The starting design was a nanobody modelled against large ribosomal subunit protein uL13 from Prochlorococcus marinus. It lay across a largely helical face of the target, with CDR2 supplying much of the contact and CDR1 and CDR3 resting alongside. All structures and outcomes described here came from computation, and none was checked by experiment.

Target sequence: MNKTITPSLETIERNWFLVDAKDKTLGRLATEIATVLRGKNKPTFTPHLDTGDFVIVVNAEKVEVTGKKASQKLYRRHSGRPGGMKIEKFESLQERIPERIIEQAVKGMLPHNSLGRQQFKKLKVYKGADHPHAAQNPVLLNS

Starting nanobody: DVQLVESGGGLVQPGGSLRLSCAASESLSSDWVLAWYRQGPGEQRELVAVIFPYDITEYADSVKGRFTISRDNAKNMVYLLMSNLRPEDTAVYYCNRAGWEPWGQGTQVTVSS

The predicted pose of the binder on its target:
Amino acid sequence: MNKTITPSLETIERNWFLVDAKDKTLGRLATEIATVLRGKNKPTFTPHLDTGDFVIVVNAEKVEVTGKKASQKLYRRHSGRPGGMKIEKFESLQERIPERIIEQAVKGMLPHNSLGRQQFKKLKVYKGADHPHAAQNPVLLNS
Amino acid sequence: DVQLVESGGGLVQPGGSLRLSCAASESLSSDWVLAWYRQGPGEQRELVAVIFPYDITEYADSVKGRFTISRDNAKNMVYLLMSNLRPEDTAVYYCNRAGWEPWGQGTQVTVSS
């Protein structure tokens, strides 16, 4: 059977999952998140339709990042304005915005088109343990 | 979509070194997650090394300290430098964007014992 049986957008059920980044390596974390965002863990998955779920990540500041080069290299960032390019060390970036480390890793695993941008919007990353989504009754992913 | 072609495999003695190359059909983006995988005889494909944005790298436990993944965006290349090779490293090695399904032909690495 072809897995491309296309569900209606109106019938897509979207769940909310909670992931604790504490003591997880970036690769394991990003892979788990991307799989859920893309909906690859669901029988309704199709490569051209967003069937994925929402993912909340807490404790982003506690994700394990490896690689000596990651801590020493200077990195550019874009502010979205003309002349908005900035340069900083990875250690400073991680201390200032740990959420971005996780977000960029996940984004790099998603399609680089409108579908991927839709999937990425379902990712909610938080530096500490708190998040504002209790009303969504998120389910812990991989306790 | 970008196409990635593996090369550089071959026969090598235990303890030897080999550098695998992966040529991309278009410019590599620093935003991409790129990885090397391998599949031994009768085994499932396993992740060997991955490079993330900000050049964060991660390795399978079995290759830590022996393998190094790198990328050269100016040359559209991803590399896997393998050192202190062991017979259990014998496999077909694949380069791909992490999470993507189309696989290339791979490149065979054989470590004779």
């Amino acid at each position: 059977m072809n897995k491309t049986i296309t569900p209606s957008l109106e019938t897509i059920e979207r769940n909310w999952f909670l992931v604790d980044a504490k003591d997880k390596t970036l690769g394991r974390l990003a892979t788990e998140i991307a799989t859920v965002l893309r909906g690859k863990n669901k029988p309704t998955f199709t490569p051209h339709l967003d069937t994925g779920d929402f993912v909340i990540v807490v404790n982003a500041e506690k994700v394990e990042v490896t690689g000596k080069k990651a801590s020493q290299k200077l990195y550019r960032r874009h502010s979205g304005r003309p002349g908005g390019m900035k340069i900083e060390k990875f250690e400073s970036l991680q201390e200032r915005i740990p959420e971005r480390i996780i977000e960029q890793a996940v984004k790099g695993m998603l399609p680089h088109n409108s579908l991927g941008r839709q999937q990425f919007k379902k990712l909610k990353v938080y530096k500490g343990a708190d998040h504002p989504h209790a009303a969504q009754n998120p389910v812990l992913l991989n306790s | 979509d970008v196409q990635l072609v593996e090369s550089g495999g071959g026969l090598v003695q235990p303890g030897g070194s080999l550098r695998l190359s992966c040529a991309a059909s278009e410019s590599l983006s620093s935003d991409w997650v790129l990885a090397w995988y391998r599949q031994g005889p009768g085994e499932q494909r396993e992740l060997v090394a991955v490079i993330f944005p900000y050049d964060i790298t991660e390795y399978a436990d079995s290759v830590k300290g022996r393998f190094t993944i790198s990328r050269d965006n100016a040359k559209n290349m991803v590399y896997l430098l393998m050192s202190n090779l062991r017979p259990e490293d014998t496999a077909v090695y694949y380069c791909n964007r992490a999470g993507w399904e189309p696989w290339g032909q791979g490149t065979q690495v054989t470590v004779s014992s």

Residues are numbered sequentially along each chain, without an antibody numbering scheme. In the binder's CDR2, F52, Y54 and I56 covered a mostly hydrophobic surface running from the target's L26 to its F90 and I101. Nearby, binder D55 formed a salt bridge with target K73, and binder E58 hydrogen-bonded to the backbone of target L26 and G27. From CDR1, W32 lay against target H112 and V33 against target A105, G108 and M109, while CDR3 reached the target's M109, P111, H112 and R38. Each round of swaps was made on the best design so far, the incumbent, and judged against it.

The first round tried V33->L in CDR1, and computed binding went down sharply. Valine had nestled against the target's A105, G108 and M109, whereas the leucine variant could not be placed with confidence. Alanine and glycine let a partner come very close to a helix, so there was probably little room for a longer side chain.

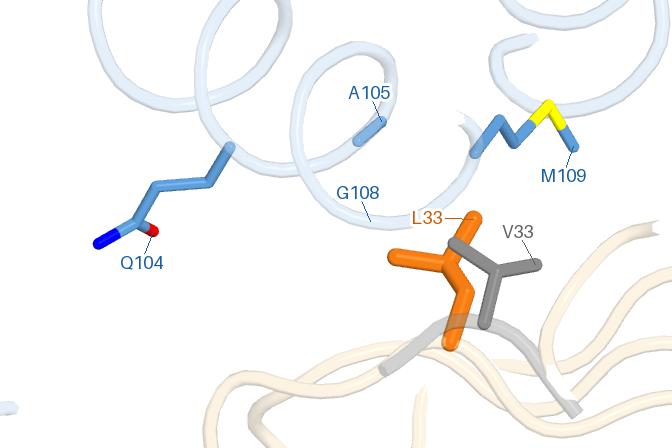
V33->L is shown beside target Q104, A105, G108 and M109, with the old side chain gray, the new one orange and the target's residues blue. Each close-up shows one of several predicted models, with close polar atoms joined by dashes; the discussion ignores those that don't recur across predictions.

In round two, F52->Y in CDR2 was predicted to diminish binding greatly. The phenylalanine had packed against target L26, G27, A105 and M109, and with tyrosine no reliable pose emerged. The added hydroxyl may have been crowded in this nonpolar site, or buried without a hydrogen-bonding partner.

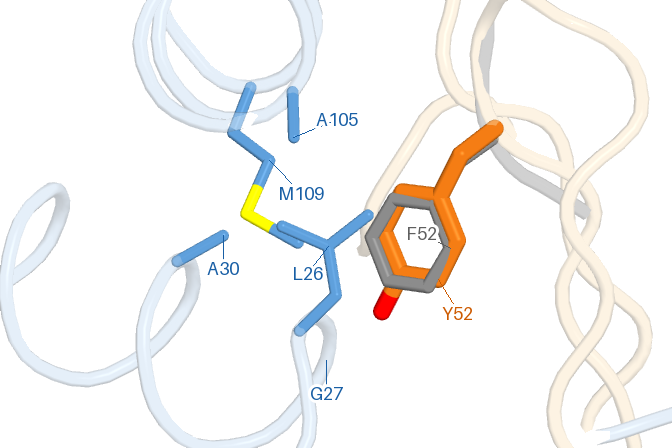
F52->Y is shown with target L26, G27, A30, A105 and M109.

Y54->D, in round three, was strongly disfavored by the calculation. The binder's tyrosine had spread over target Y75, F90, L93, I101 and Q104 and made a backbone hydrogen bond with Y75. The aspartate variant had no dependable placement. A short, charged side chain would cover little of this greasy patch and be costly to strip of water, which plausibly accounts for the loss.

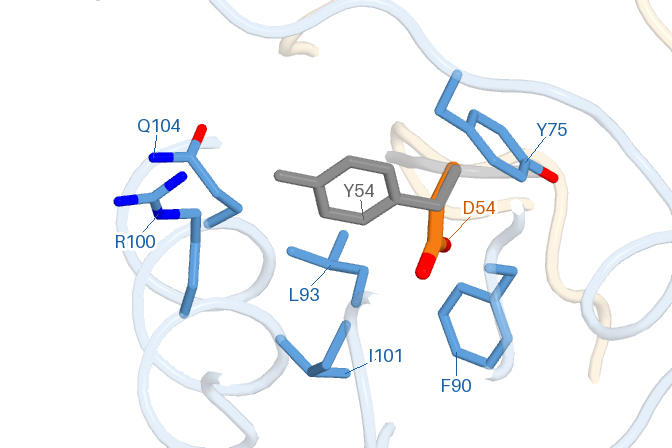
Y54->D is shown near target Y75, F90, L93, R100, I101 and Q104, with the variant laid onto the earlier design's pose.

Round four made the neighboring swap D55->W, and the variant was predicted to bind worse. The salt bridge to target K73 disappeared, and the tryptophan found no lasting contact in its place. The pose also shifted, with binder Y54 leaving target F90 and I101, and binder E58 no longer packing against target L26. The charge pair may have helped hold the loop in register, although the bulk of tryptophan could also have displaced it.

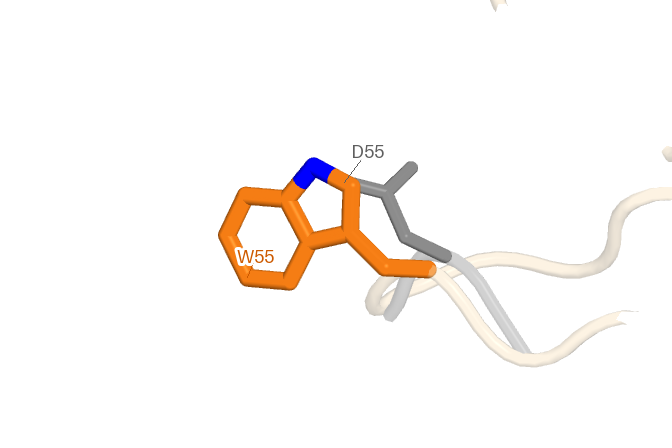
D55->W is shown with the old binder laid onto the new pose and no target residue close enough to be drawn.

Round five moved to CDR3 with G99->M, which was predicted to boost binding. Glycine had offered only a backbone hydrogen bond to target R38. Methionine kept that bond and added packing against target T31, A34, T35 and M109, though binder R97 lost its hydrogen bond to target H112. The flexible, nonpolar side chain seems to have filled space that glycine left empty. This variant became the incumbent.

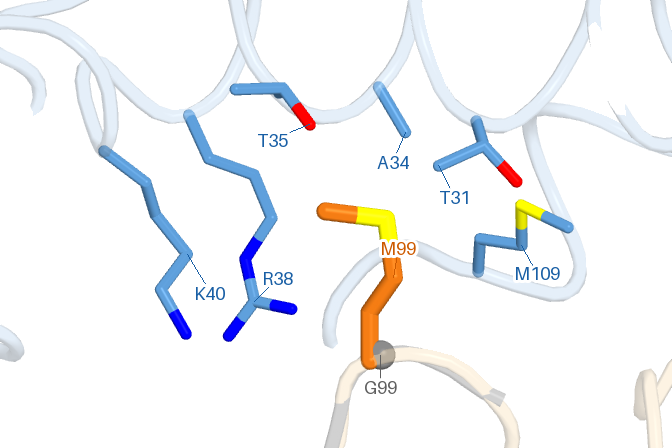
G99->M is shown among target T31, A34, T35, R38, K40 and M109.

With V33->P in round six, predicted binding was greatly reduced. In the incumbent, the binder's valine touched target A105, G108 and M109 and shared a backbone-to-backbone hydrogen bond with G108. Proline retained only the packing against G108, and binder M99 slipped off target T35. Proline has no amide hydrogen to donate and constrains the backbone, so it probably spoiled both the bond and the close fit.

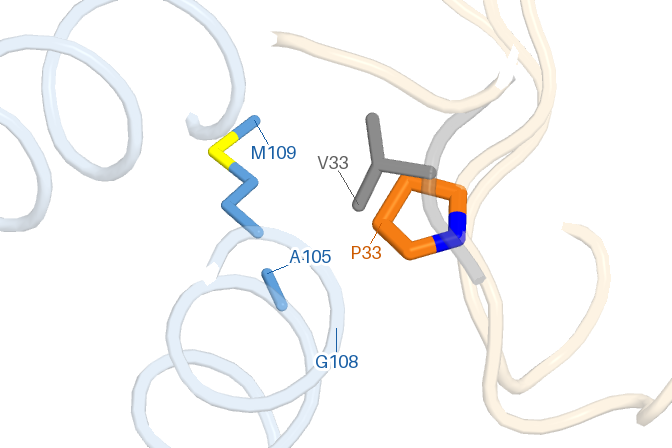
V33->P is shown against target A105, G108 and M109.

Round seven introduced A98->F in CDR3, and computed binding went up. Like the alanine, the phenylalanine packed against target M109, perhaps more fully, since aromatic rings pair well with methionine. Elsewhere, binder P53 gained contact with target A105, and binder R97 regained its bond to target H112. Binder F52 lost touch with target M109, as did binder M99 with target A34 and T35. These mixed changes did not single out a cause. The new incumbent carried both F98 and M99.

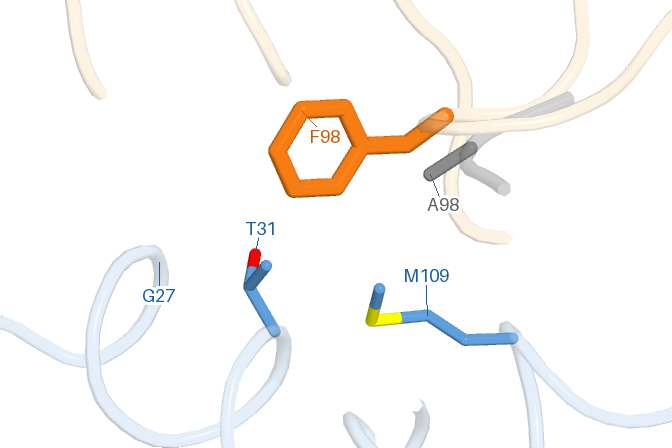
A98->F is shown with target G27, T31 and M109.

Round eight repeated V33->P on this new background, where it was predicted to bind far worse. Valine had still been seated on target A105, G108 and M109, and this time the proline variant yielded no trustworthy pose. The change in CDR3 had apparently not relaxed the demands on position 33.

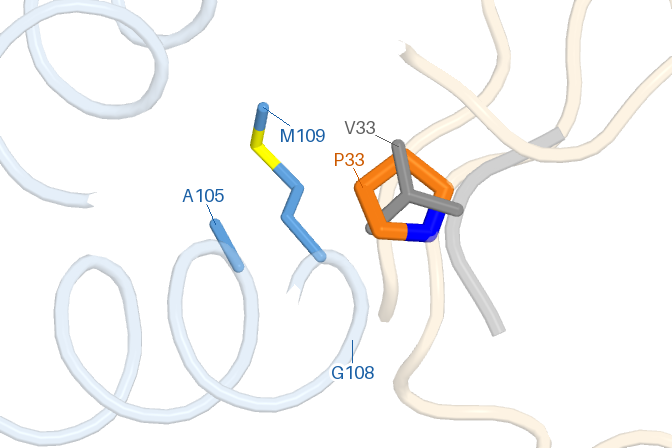
V33->P is shown near target A105, G108 and M109, with the variant laid onto the earlier design's pose.

Round nine combined D31->G and W32->Y in CDR1, and predicted binding was improved. Binder position 31 only grazed target Q104, G108 and H112, before and after. Tyrosine rested on target H112 as tryptophan had, while the hydrogen bond from binder R97 to that histidine was lost again. The contacts did not explain the gain, and neither swap was tested alone. Both joined F98 and M99 in the incumbent.

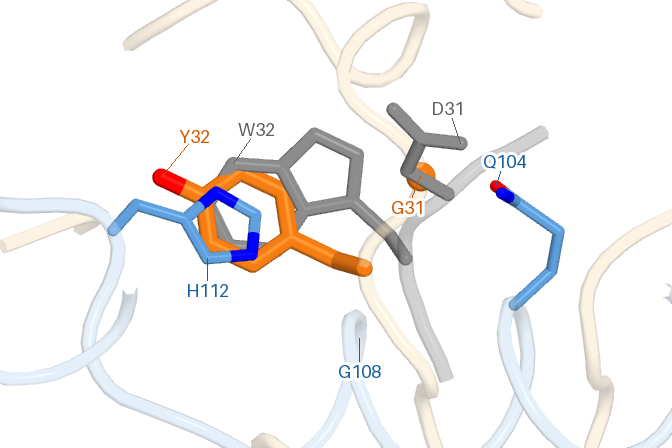
W32->Y and D31->G are shown beside target Q104, G108 and H112.

In round ten, D55->S together with F98->W was heavily disfavored by the calculation. The incumbent's D55 had paired with target K73 and its F98 had lain on target M109, but the double variant settled into no convincing pose. Serine cannot form a salt bridge, and tryptophan may have been too large for the site. Either or both could have been responsible.

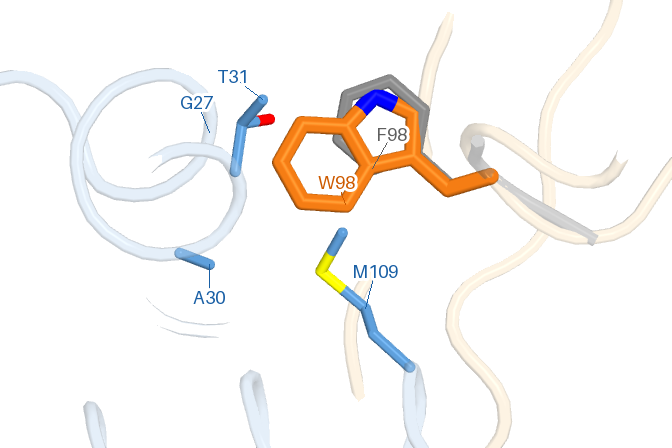
F98->W is shown near target G27, A30, T31 and M109, with the variant laid onto the earlier design's pose.

F98->Y alone, in round eleven, sent computed binding steeply down. Where phenylalanine had packed against target M109, a single added hydroxyl left the model unsure of the complex. Since alanine had been accommodated and phenylalanine favored, the site appeared to suit nonpolar side chains, with little room or no partner for a polar tip.

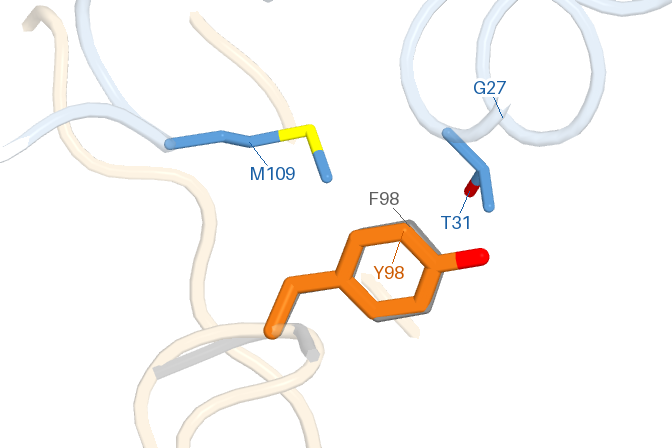
F98->Y is shown near target G27, T31 and M109, with the variant laid onto the earlier design's pose.

Round twelve paired P53->Y with T57->S in CDR2 and was predicted to diminish binding severely. The binder's proline had sat against target Q104 and A105, while its threonine merely brushed target T66 and G67. The variant's placement was uncertain. Replacing a compact, rigid residue with a large ring next to the helix seems the likelier cause, but the swaps were not separated.

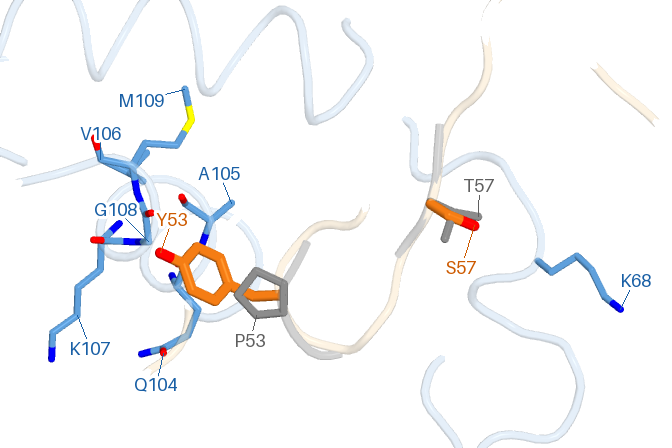
P53->Y and T57->S are shown with target K68, Q104, A105, V106, K107, G108 and M109, with the variant laid onto the earlier design's pose.

After T57->L in round thirteen, predicted binding was essentially unchanged. Threonine had only skimmed target T66 and G67, and leucine made a backbone-to-backbone hydrogen bond with G67. Such a bond needs no particular side chain, which suggests that the leucine itself added little here. The incumbent kept T57.

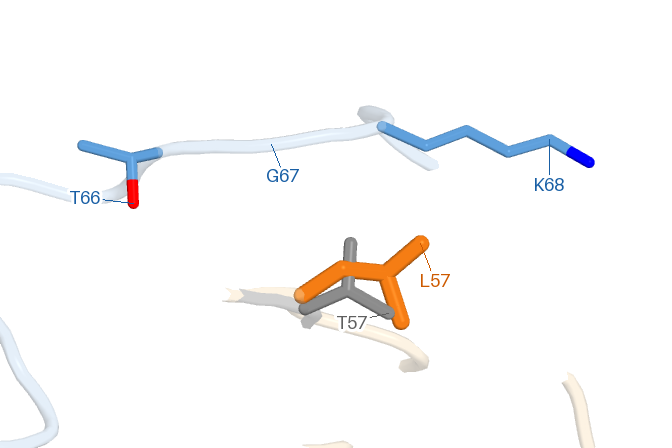
T57->L is shown beside target T66, G67 and K68.

Round fourteen tried Y54->L, and computed binding stayed about level. Leucine preserved the backbone hydrogen bond to target Y75 and the packing against Y75 and I101, but gave up tyrosine's contacts with target F90, L93, R100 and Q104. Taken with the aspartate result, this suggested that hydrophobic cover at the heart of the patch mattered more than an aromatic ring. The incumbent retained Y54.

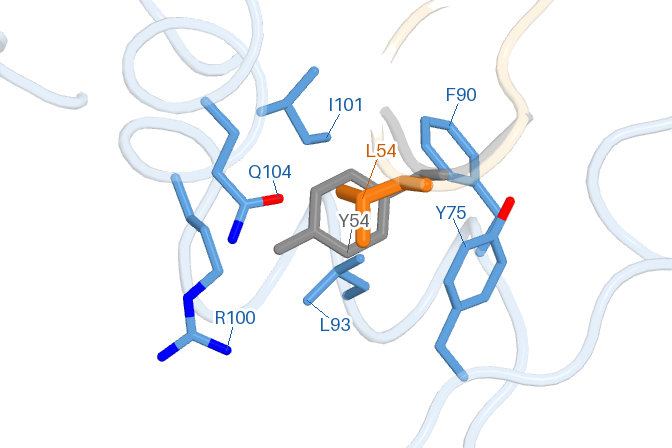
Y54->L is shown among target Y75, F90, L93, R100, I101 and Q104.

In round fifteen, the variant with T57->Q and E58->Q was predicted to bind much worse. Binder T57 had been marginal to the interface, whereas binder E58 had hydrogen-bonded to the backbone of target L26 and G27. No well-defined pose was found with the glutamines. A carboxylate suits exposed backbone amides near the start of a helix better than a neutral side chain does, so the loss of E58 is the stronger suspect, though it was not isolated.

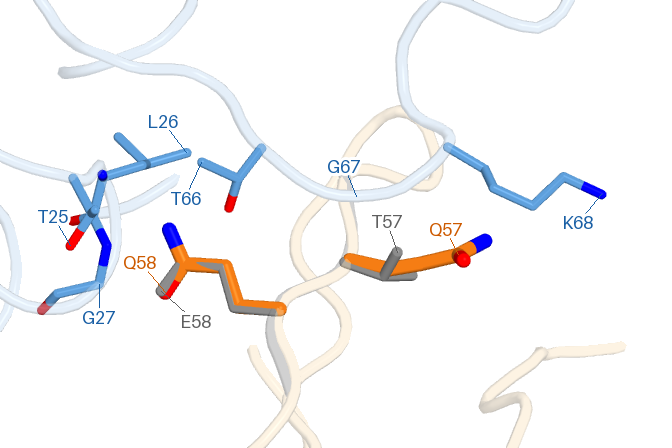
E58->Q and T57->Q are shown near target T25, L26, G27, T66, G67 and K68, with the variant laid onto the earlier design's pose.

The best design overall was the incumbent from round nine, carrying D31->G, W32->Y, A98->F and G99->M. It was predicted to bind far better than the starting nanobody, with a confidently modelled interface.

Final nanobody: DVQLVESGGGLVQPGGSLRLSCAASESLSSGYVLAWYRQGPGEQRELVAVIFPYDITEYADSVKGRFTISRDNAKNMVYLLMSNLRPEDTAVYYCNRFMWEPWGQGTQVTVSS

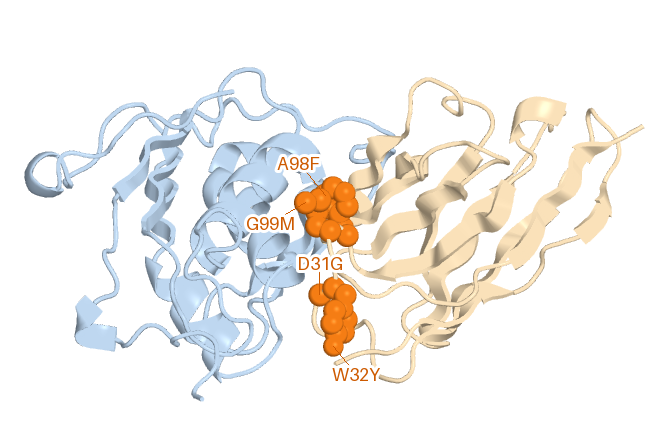
The whole final complex is shown with the target pale blue, the binder pale orange and the side chains that differ from the start as orange spheres.

For this target, the predictions favor a close nonpolar fit around its A105, G108 and M109. On the binder, that means a compact valine at 33, phenylalanines at 52 and 98, and a methionine at 99 reaching toward target T31. Binder position 54 is best kept hydrophobic, with tyrosine or leucine over target Y75 and I101. The best model also keeps binder P53 against the helix, I56 on target L26, V65 and F90, Y32 on target H112, and W100 across target R38 and M109 to P111. Its polar anchors are binder D55 to target K73, E58 to the backbone of target L26 and G27, and R97 to the backbone of target G108 and L110. The calculations argue against leucine or proline at binder position 33, a ring hydroxyl at 52 or 98, aspartate at 54 and tryptophan at 55. Less firmly, because those swaps came in pairs, they also discourage enlarging the binder's P53 or neutralizing its E58.